Q: The target is a DUF1858 domain-containing protein from Eubacteriales, and the binder is an antibody Fv. How does the starting design sit on it?

Target sequence: MDLQNNEITIGALISNGAAKALLKKEFPEVANPLMLQMAKKMTLASVLNLARDRYPQEKIQRVLLELQAL

Starting design: VH: QVQLVQSGAEVKKPGASVKVSCKAFGYTFLDHDIHWVRQAPGQGLEWVGWIIPKSGNTRYAQKFQGRVTMTRDTSISTAYMELSRLRSDDTAVYYCARPLSFLLIILDSWGQGTMVTVSS VL: DIQMTQSPSSVSASVGDRVTIACQASQYIDDDLNWYQQRPGKAPQLLIYAASSLYSGVPSRFSGSGSGTDFTLTINSLQPEDFATYYCQQGKGMTATFGGGTKLEIK

Predicted complex (target, then binder):
Amino acid sequence: MDLQNNEITIGALISNGAAKALLKKEFPEVANPLMLQMAKKMTLASVLNLARDRYPQEKIQRVLLELQAL
Amino acid sequence: QVQLVQSGAEVKKPGASVKVSCKAFGYTFLDHDIHWVRQAPGQGLEWVGWIIPKSGNTRYAQKFQGRVTMTRDTSISTAYMELSRLRSDDTAVYYCARPLSFLLIILDSWGQGTMVTVSS
Amino acid sequence: DIQMTQSPSSVSASVGDRVTIACQASQYIDDDLNWYQQRPGKAPQLLIYAASSLYSGVPSRFSGSGSGTDFTLTINSLQPEDFATYYCQQGKGMTATFGGGTKLEIK
Repeated sequence: MDLQNNEITIGALISNGAAKALLKKEFPEVANPLMLQMAKKMTLASVLNLARDRYPQEKIQRVLLELQAL
Repeated sequence: QVQLVQSGAEVKKPGASVKVSCKAFGYTFLDHDIHWVRQAPGQGLEWVGWIIPKSGNTRYAQKFQGRVTMTRDTSISTAYMELSRLRSDDTAVYYCARPLSFLLIILDSWGQGTMVTVSS
Repeated sequence: DIQMTQSPSSVSASVGDRVTIACQASQYIDDDLNWYQQRPGKAPQLLIYAASSLYSGVPSRFSGSGSGTDFTLTINSLQPEDFATYYCQQGKGMTATFGGGTKLEIK
């Protein structure tokens, strides 16, 4: 799917069922409905800035490629 | 039930160091950051920093940079905060707290607090 | 750094009163604003998150409002257990900042 140079919102991203399932699988904390509601207005770029301190870059890059392939 | 249990009160002299522990119960320790917040007697809450248990990465408030070290032992679900070169204005209750997630700093669980007294 | 300004610093009120506490952010934080209650000798407890959402178990006499930079906490029909200190906290970004607190005292 088109990530709009990571400017896609999380809300738009998770409206794609396959993208939502992938994110829940790879990042279990995003399965929380309250967290998703709070995060939906954030851009993917903003979330990636927060995630780079928390996850290996290899995992982040792999998930981005998988999202782009949807 | 989520619970954060902290180590007991400490009395220190100026120039010493203190290390406070925070043991987590009732959730997957690696899935949530641990924040540290302090409160001097009669004063407000002051954020000290956070640690990411999965990676060990930390972020400290500028005021504490160079004096605070946050660590964890994932085998016992425990976070630590060490403050060095103590001075009398470091006298405070030190709390650990858990945010809902790394995306949202909504501190939904707090430890009971650890009183650290620095007196000459 | 986002600075949080709370007012008033203290307020005296009676049981049954309506109390309003203000919090102002130094820059736009959307609705990423939380409220905590701290009873004497106890740790803070989450009261309201996302400016207006009641945390689990919080009585409906508590309400929050606002967005952007200006926020309020309202307590309707004040109860004896509500005499405590209240803190706002912004949660936007990688750091947290607390307001200076508002001590609610019995009149």

A: All structures and binding outcomes here are computer predictions, not measurements. H: and L: mark the antibody's heavy and light chains, each numbered sequentially, and unprefixed residues are the target's.

CDR-H3 lies against a largely hydrophobic, helical surface: H:L100 meets L34, H:S101 meets M35, H:L103 touches M35 and V47, and H:L104 rests on M38. H:F102 sits among E29, L50, A51 and R54. Nearby, H:D33 forms a salt bridge with R54, H:I52 leans on D53 and R54, and H:S55 and H:N57 hydrogen-bond to the D53 backbone. From the light chain, L:D31 pairs with K41, L:Y49 meets L34, and L:M94 covers N49 and L50.

Q: What does H:D33N + L:D31L + L:G93L do?

A: It is predicted to diminish binding, so the start remains the running best. The mutant neutralizes the aspartates paired with R54 and K41 and adds bulk in CDR-L3 near L50. Losing the salt bridges may be the cost, but the mutant cannot be placed reliably on the target, and no replacement can be singled out.

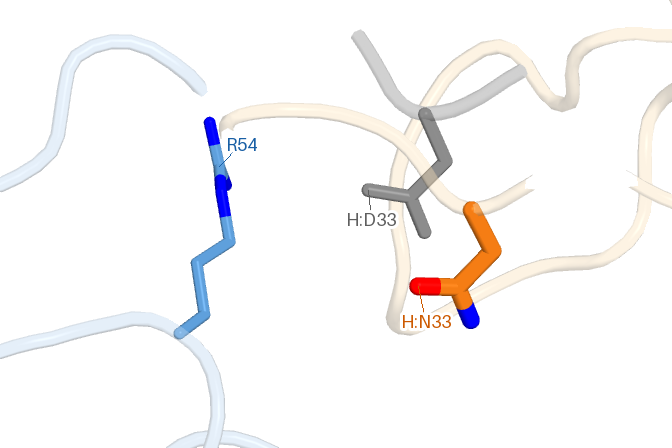
H:D33N beside R54, with the old side chain gray, the new one orange and the target's residues blue. These views use one predicted model apiece and draw its polar contacts as dashes; the text counts only contacts that most of the models share.

Q: What about H:W50D, in CDR-H2?

A: Predicted binding is about the same. The tryptophan only grazes D53, while the aspartate makes no lasting contact, and H:S55 loses its hydrogen bond to the D53 backbone. Neither the ring nor that bond seems essential here.

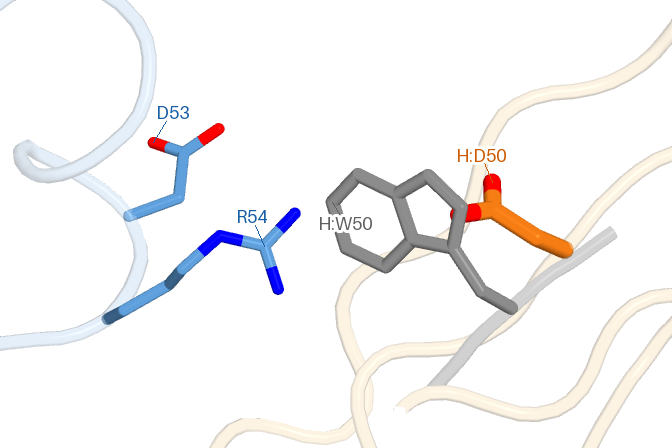
H:W50D with target D53 and R54.

Q: And L:D32Q, in CDR-L1?

A: It leaves predicted binding essentially unchanged. Neither side chain holds a contact with the target, which probably explains why removing this charge matters little.

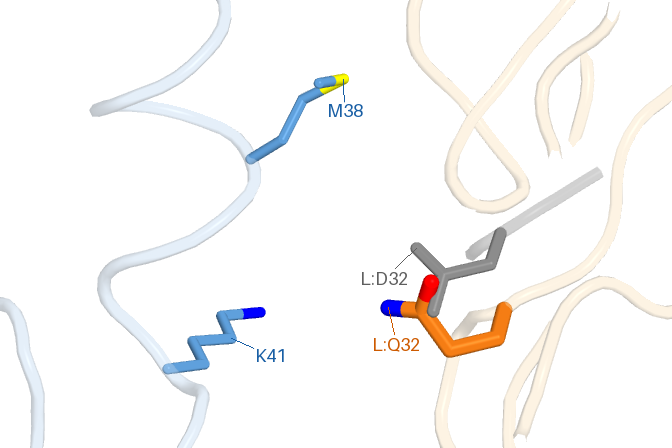
L:D32Q with target M38 and K41.

Q: How does the neighboring L:D31E fare?

A: Binding is expected to stay level. Glutamate keeps the charge but is longer, and the salt bridge with K41 disappears. That bridge may contribute little, as is common for charge pairs exposed to water.

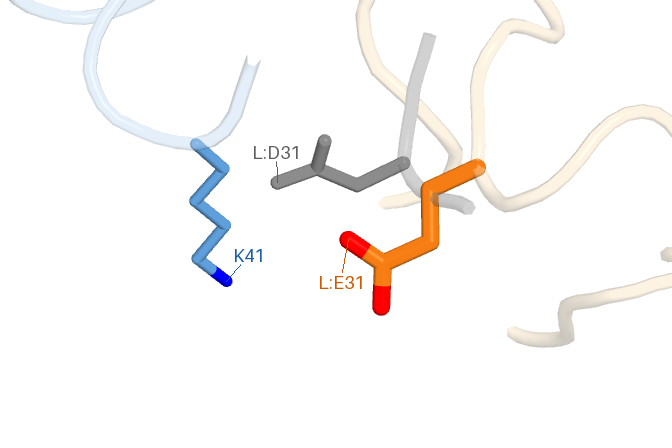
L:D31E with target K41.

Q: What happens with H:L100I, in CDR-H3?

A: No real change is predicted, and the start is still the running best. Isoleucine touches L34 as leucine does, suggesting that this hydrophobic contact tolerates either branching pattern.

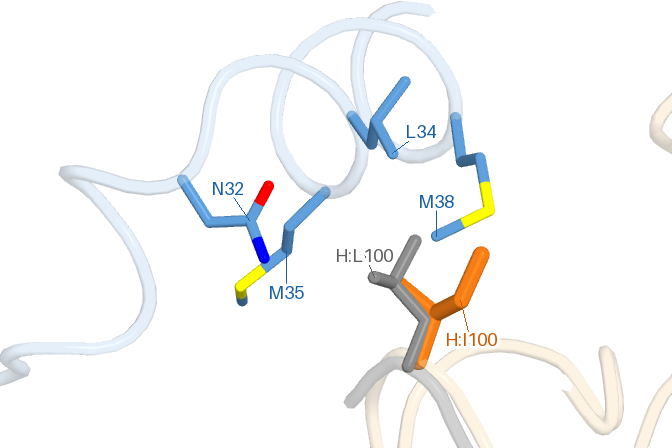
H:L100I with target N32, L34, M35 and M38.

Q: And H:L104F, in the same loop?

A: This replacement is predicted to boost binding, and the mutant becomes the running best. Leucine reaches only M38, whereas phenylalanine also meets M35, A39 and M42. Flexible methionine side chains mold well around aromatic rings, so the gain plausibly comes from covering this greasy patch more fully.

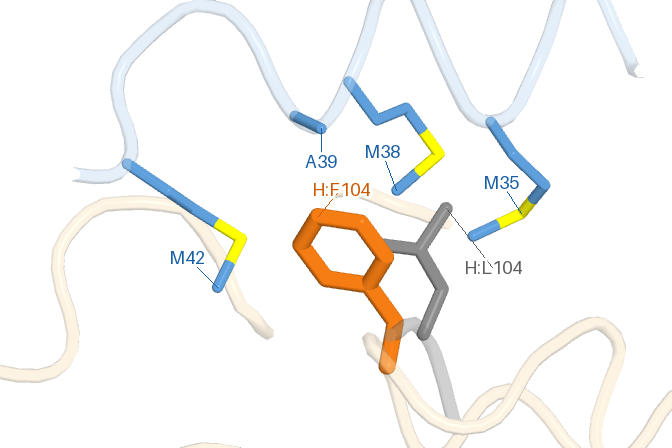
H:L104F with target M35, M38, A39 and M42.

Q: With H:F104 in place, what does H:I52Y do in CDR-H2?

A: Predicted binding holds steady, and the replacement is not kept. Tyrosine retains the contact with R54 but gives up D53. Elsewhere, H:W50 gains R54 and H:L103 gains L50, while L:D30 loses a salt bridge with K41. These shifts may cancel out.

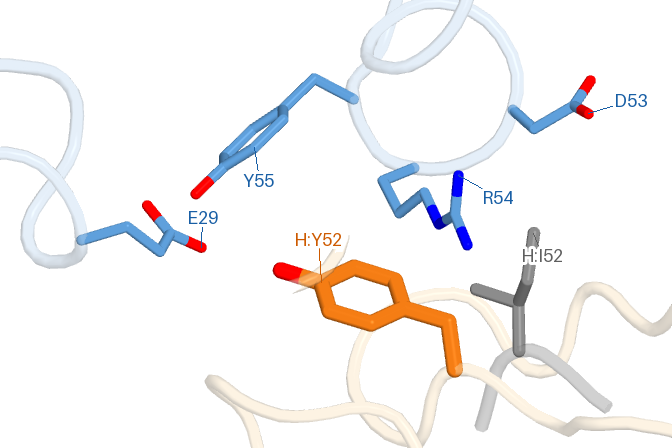
H:I52Y with target E29, D53, R54 and Y55.

Q: What about H:D33Q + H:L100F + L:Y49D?

A: Together they are predicted to diminish binding sharply. The mutant removes the charge facing R54, enlarges a side chain that now rests on M35, and puts an acid where a framework tyrosine covers L34 and M38. Any of these could hurt, but without a dependable model of the complex the cause stays open.

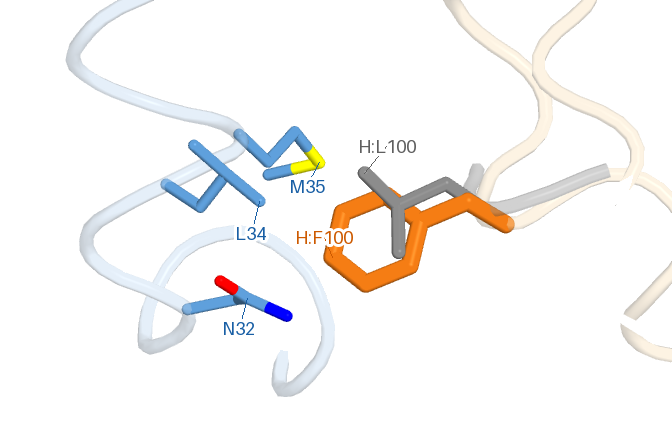
H:L100F with target N32, L34 and M35.

Q: How does H:F102Y, in CDR-H3, compare?

A: It is predicted to bind about equally well, so phenylalanine stays. Tyrosine preserves the contacts with E29, L50, A51, R54 and Y55 and adds a hydrogen bond to E29. That bond may only repay the cost of taking the hydroxyl out of water.

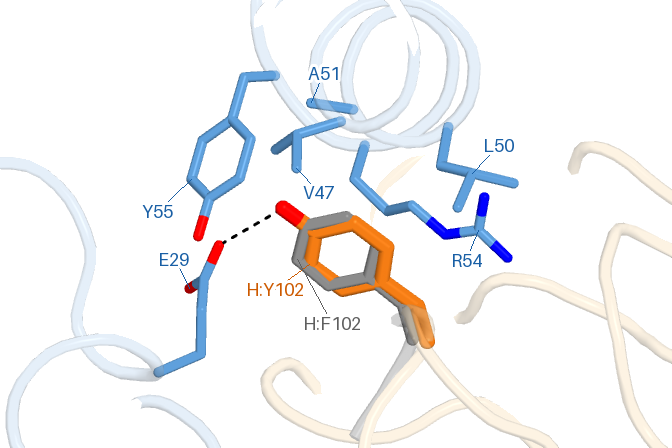
H:F102Y with target E29, V47, L50, A51, R54 and Y55.

Q: And H:D33Y + H:F104M + L:M94F?

A: This combination is expected to diminish binding greatly. It takes away the acid paired with R54 and the ring on the methionine patch, and stiffens the CDR-L3 side chain against L50. No trustworthy arrangement emerges for the mutant, so its contacts cannot show which change matters.

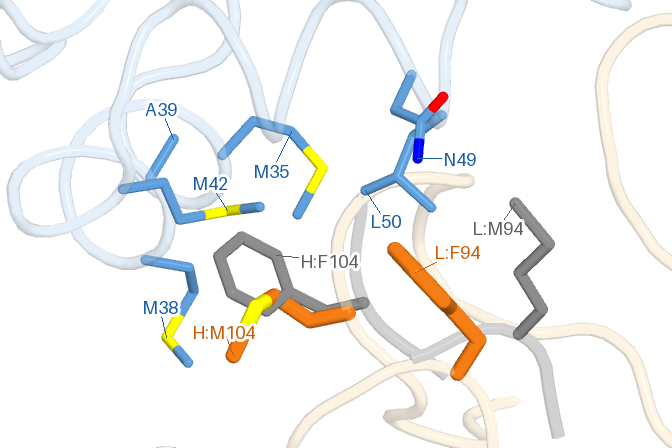
H:F104M + L:M94F with target M35, M38, A39, M42, N49 and L50.

Q: What comes of H:D33Y + H:S55K + H:L103F?

A: Again the prediction is strongly diminished binding, with the antibody's placement uncertain. Besides losing the acid, the mutant puts lysine near D53 and a ring where leucine meets V47. Every mutant that replaces H:D33 has fallen behind, which points toward its salt bridge, although each carries other replacements too.

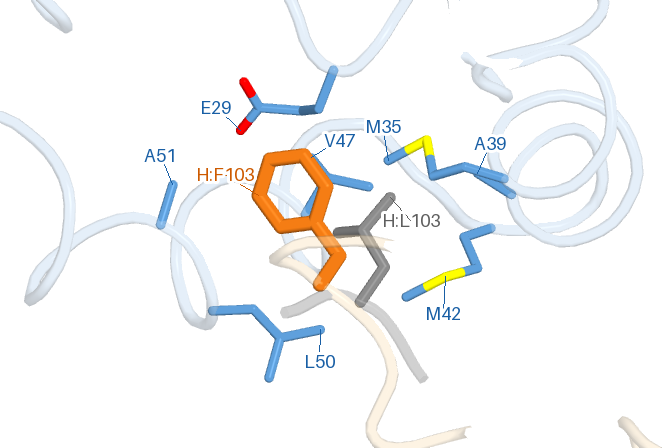
H:L103F with target residues including M35, M42, V47 and L50.

Q: What does L:M94W do on its own?

A: Computed binding hardly moves, and methionine is retained. Tryptophan keeps the contact with L50 and extends to N49, so there appears to be room for a large ring but little reward for it.

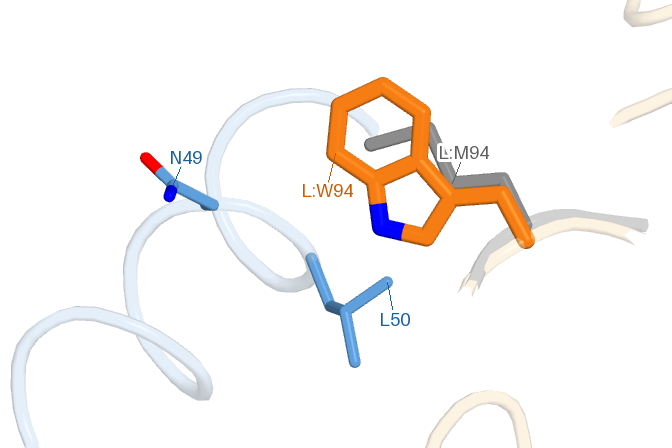
L:M94W with target N49 and L50.

Q: And H:I52H?

A: Histidine is predicted to boost binding and joins H:F104 in the running best. Where isoleucine leans on D53 and R54, histidine lies against R54 and hydrogen-bonds to its backbone. H:R59 also gains a salt bridge with D53, and H:W50 meets R54. Since tyrosine brings that same H:W50 contact without benefit, the new polar interactions are the likelier explanation.

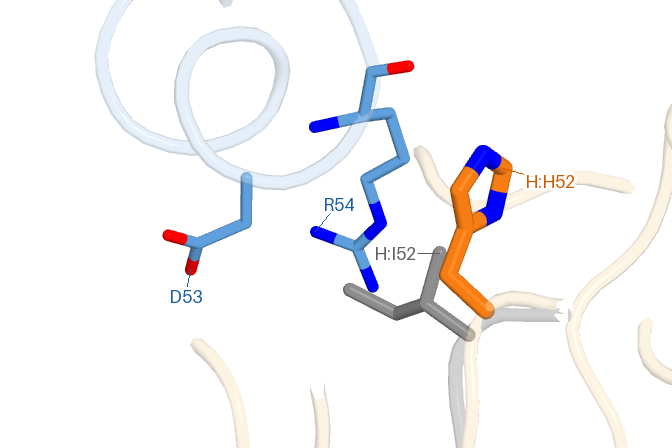
H:I52H with target D53 and R54.

Q: How does H:F102V fare?

A: It is predicted to diminish binding severely. The phenylalanine ring spans V30, L50, A51, R54 and Y55, while valine reaches only R54. As tyrosine is tolerated here, the site seems to need a large aromatic side chain, and a small hydrophobic one probably leaves it underfilled.

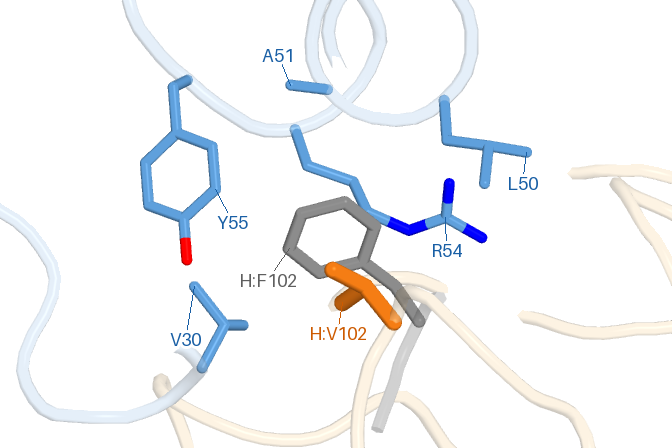
H:F102V with target V30, L50, A51, R54 and Y55.

Q: What about H:D31Y + H:H52I + L:Y49S?

A: This mutant is predicted to boost binding and takes over as the running best. In CDR-H1, H:D31 sits close to the similarly negative E29, whereas tyrosine rests against E29 and Y55. Serine at L:49 gives up M38 and only brushes L34.

With isoleucine back at H:52, contact with D53 returns, but the R54 backbone bond goes, as do the H:W50 contact and H:R59 salt bridge. H:K54 now meets R54 and Y55, and H:N57 trades its D53 backbone bond for another hydrogen bond to that residue. Relief of charge repulsion is a plausible source of the gain, though no mutant isolates it.

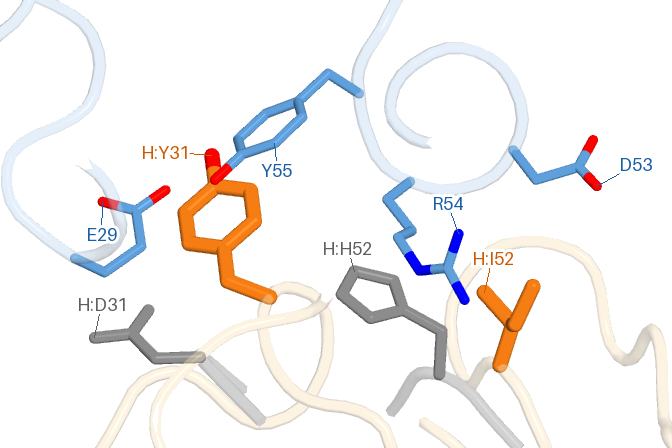
H:D31Y + H:H52I with target E29, D53, R54 and Y55.

Q: From there, what does H:H32N + H:S55N + L:S49Y do?

A: It is expected to diminish binding and is not carried forward. H:N32 loses histidine's faint touch on E29, H:N55 hydrogen-bonds to D53 where serine simply rests on it, and L:Y49 covers L34 and M35. Meanwhile, H:Y31 parts from E29 and H:N57 loses its bond to D53. Those losses may outweigh the added contacts.

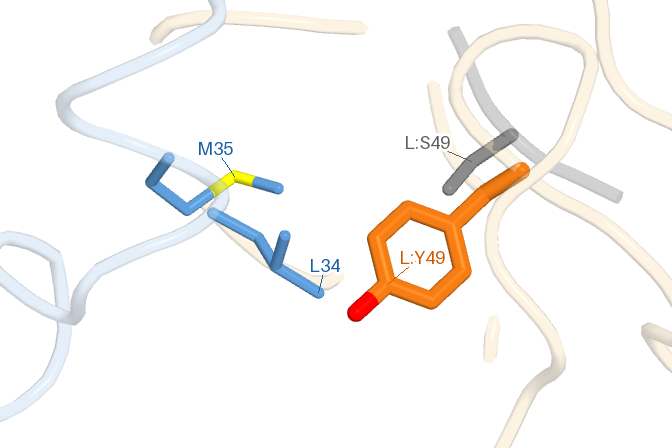
L:S49Y with target L34 and M35.

Q: And H:Y31N + H:F102Y + L:S49R?

A: Diminished binding is predicted, so the running best stands. H:N31 loses the ring's contacts with E29 and Y55, H:Y102 exchanges V30 for a hydrogen-bonded contact with E29, and L:R49 brings a charged side chain against hydrophobic L34. H:K54, H:S101 and H:L103 also let go of Y55, V30 and V47, respectively. H:F102Y alone makes little difference in an earlier design, so the other replacements are the likelier causes.

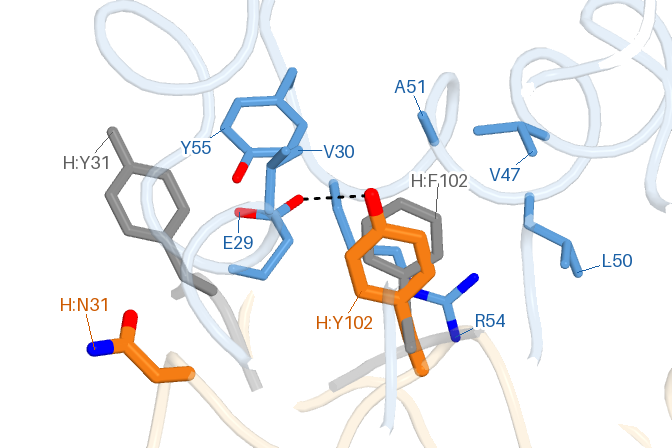
H:F102Y + H:Y31N with target E29, V30, V47, L50, A51, R54 and Y55.

Q: Which design comes out best overall?

A: It is the start plus H:D31Y + H:L104F + L:Y49S, with H:52 back at isoleucine. This combination is predicted to boost binding greatly over the start, although confidence in the modelled interface is only moderate.

Its sequence: VH: QVQLVQSGAEVKKPGASVKVSCKAFGYTFLYHDIHWVRQAPGQGLEWVGWIIPKSGNTRYAQKFQGRVTMTRDTSISTAYMELSRLRSDDTAVYYCARPLSFLFIILDSWGQGTMVTVSS VL: DIQMTQSPSSVSASVGDRVTIACQASQYIDDDLNWYQQRPGKAPQLLISAASSLYSGVPSRFSGSGSGTDFTLTINSLQPEDFATYYCQQGKGMTATFGGGTKLEIK

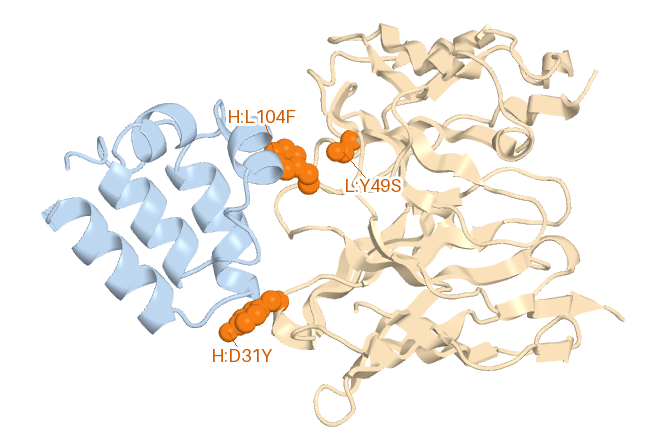
The whole final complex, with the target pale blue, the binder pale orange and the side chains that differ from the start as orange spheres.

Q: What does this target want from a binder?

A: The predictions favor a hydrophobic CDR-H3 with aromatic anchors. The clearest evidence is for phenylalanine or tyrosine at H:102, against L50, A51, R54 and Y55, and phenylalanine at H:104, on M35, M38, A39 and M42. Aliphatic side chains at H:100 and H:103 accompany them.

Around that core, they favor keeping aspartate at H:33 opposite R54, and combining tyrosine at H:31 with serine at L:49, though these preferences rest on grouped replacements. CDR-H2 meets D53 and R54 with either histidine or isoleucine at H:52, and histidine leads in the direct comparison.

They argue against shrinking H:102 and, less certainly, against removing the H:33 charge or placing an acid beside E29. Extra bulk at L:94 and the salt bridge from L:31 to K41 offer little predicted benefit.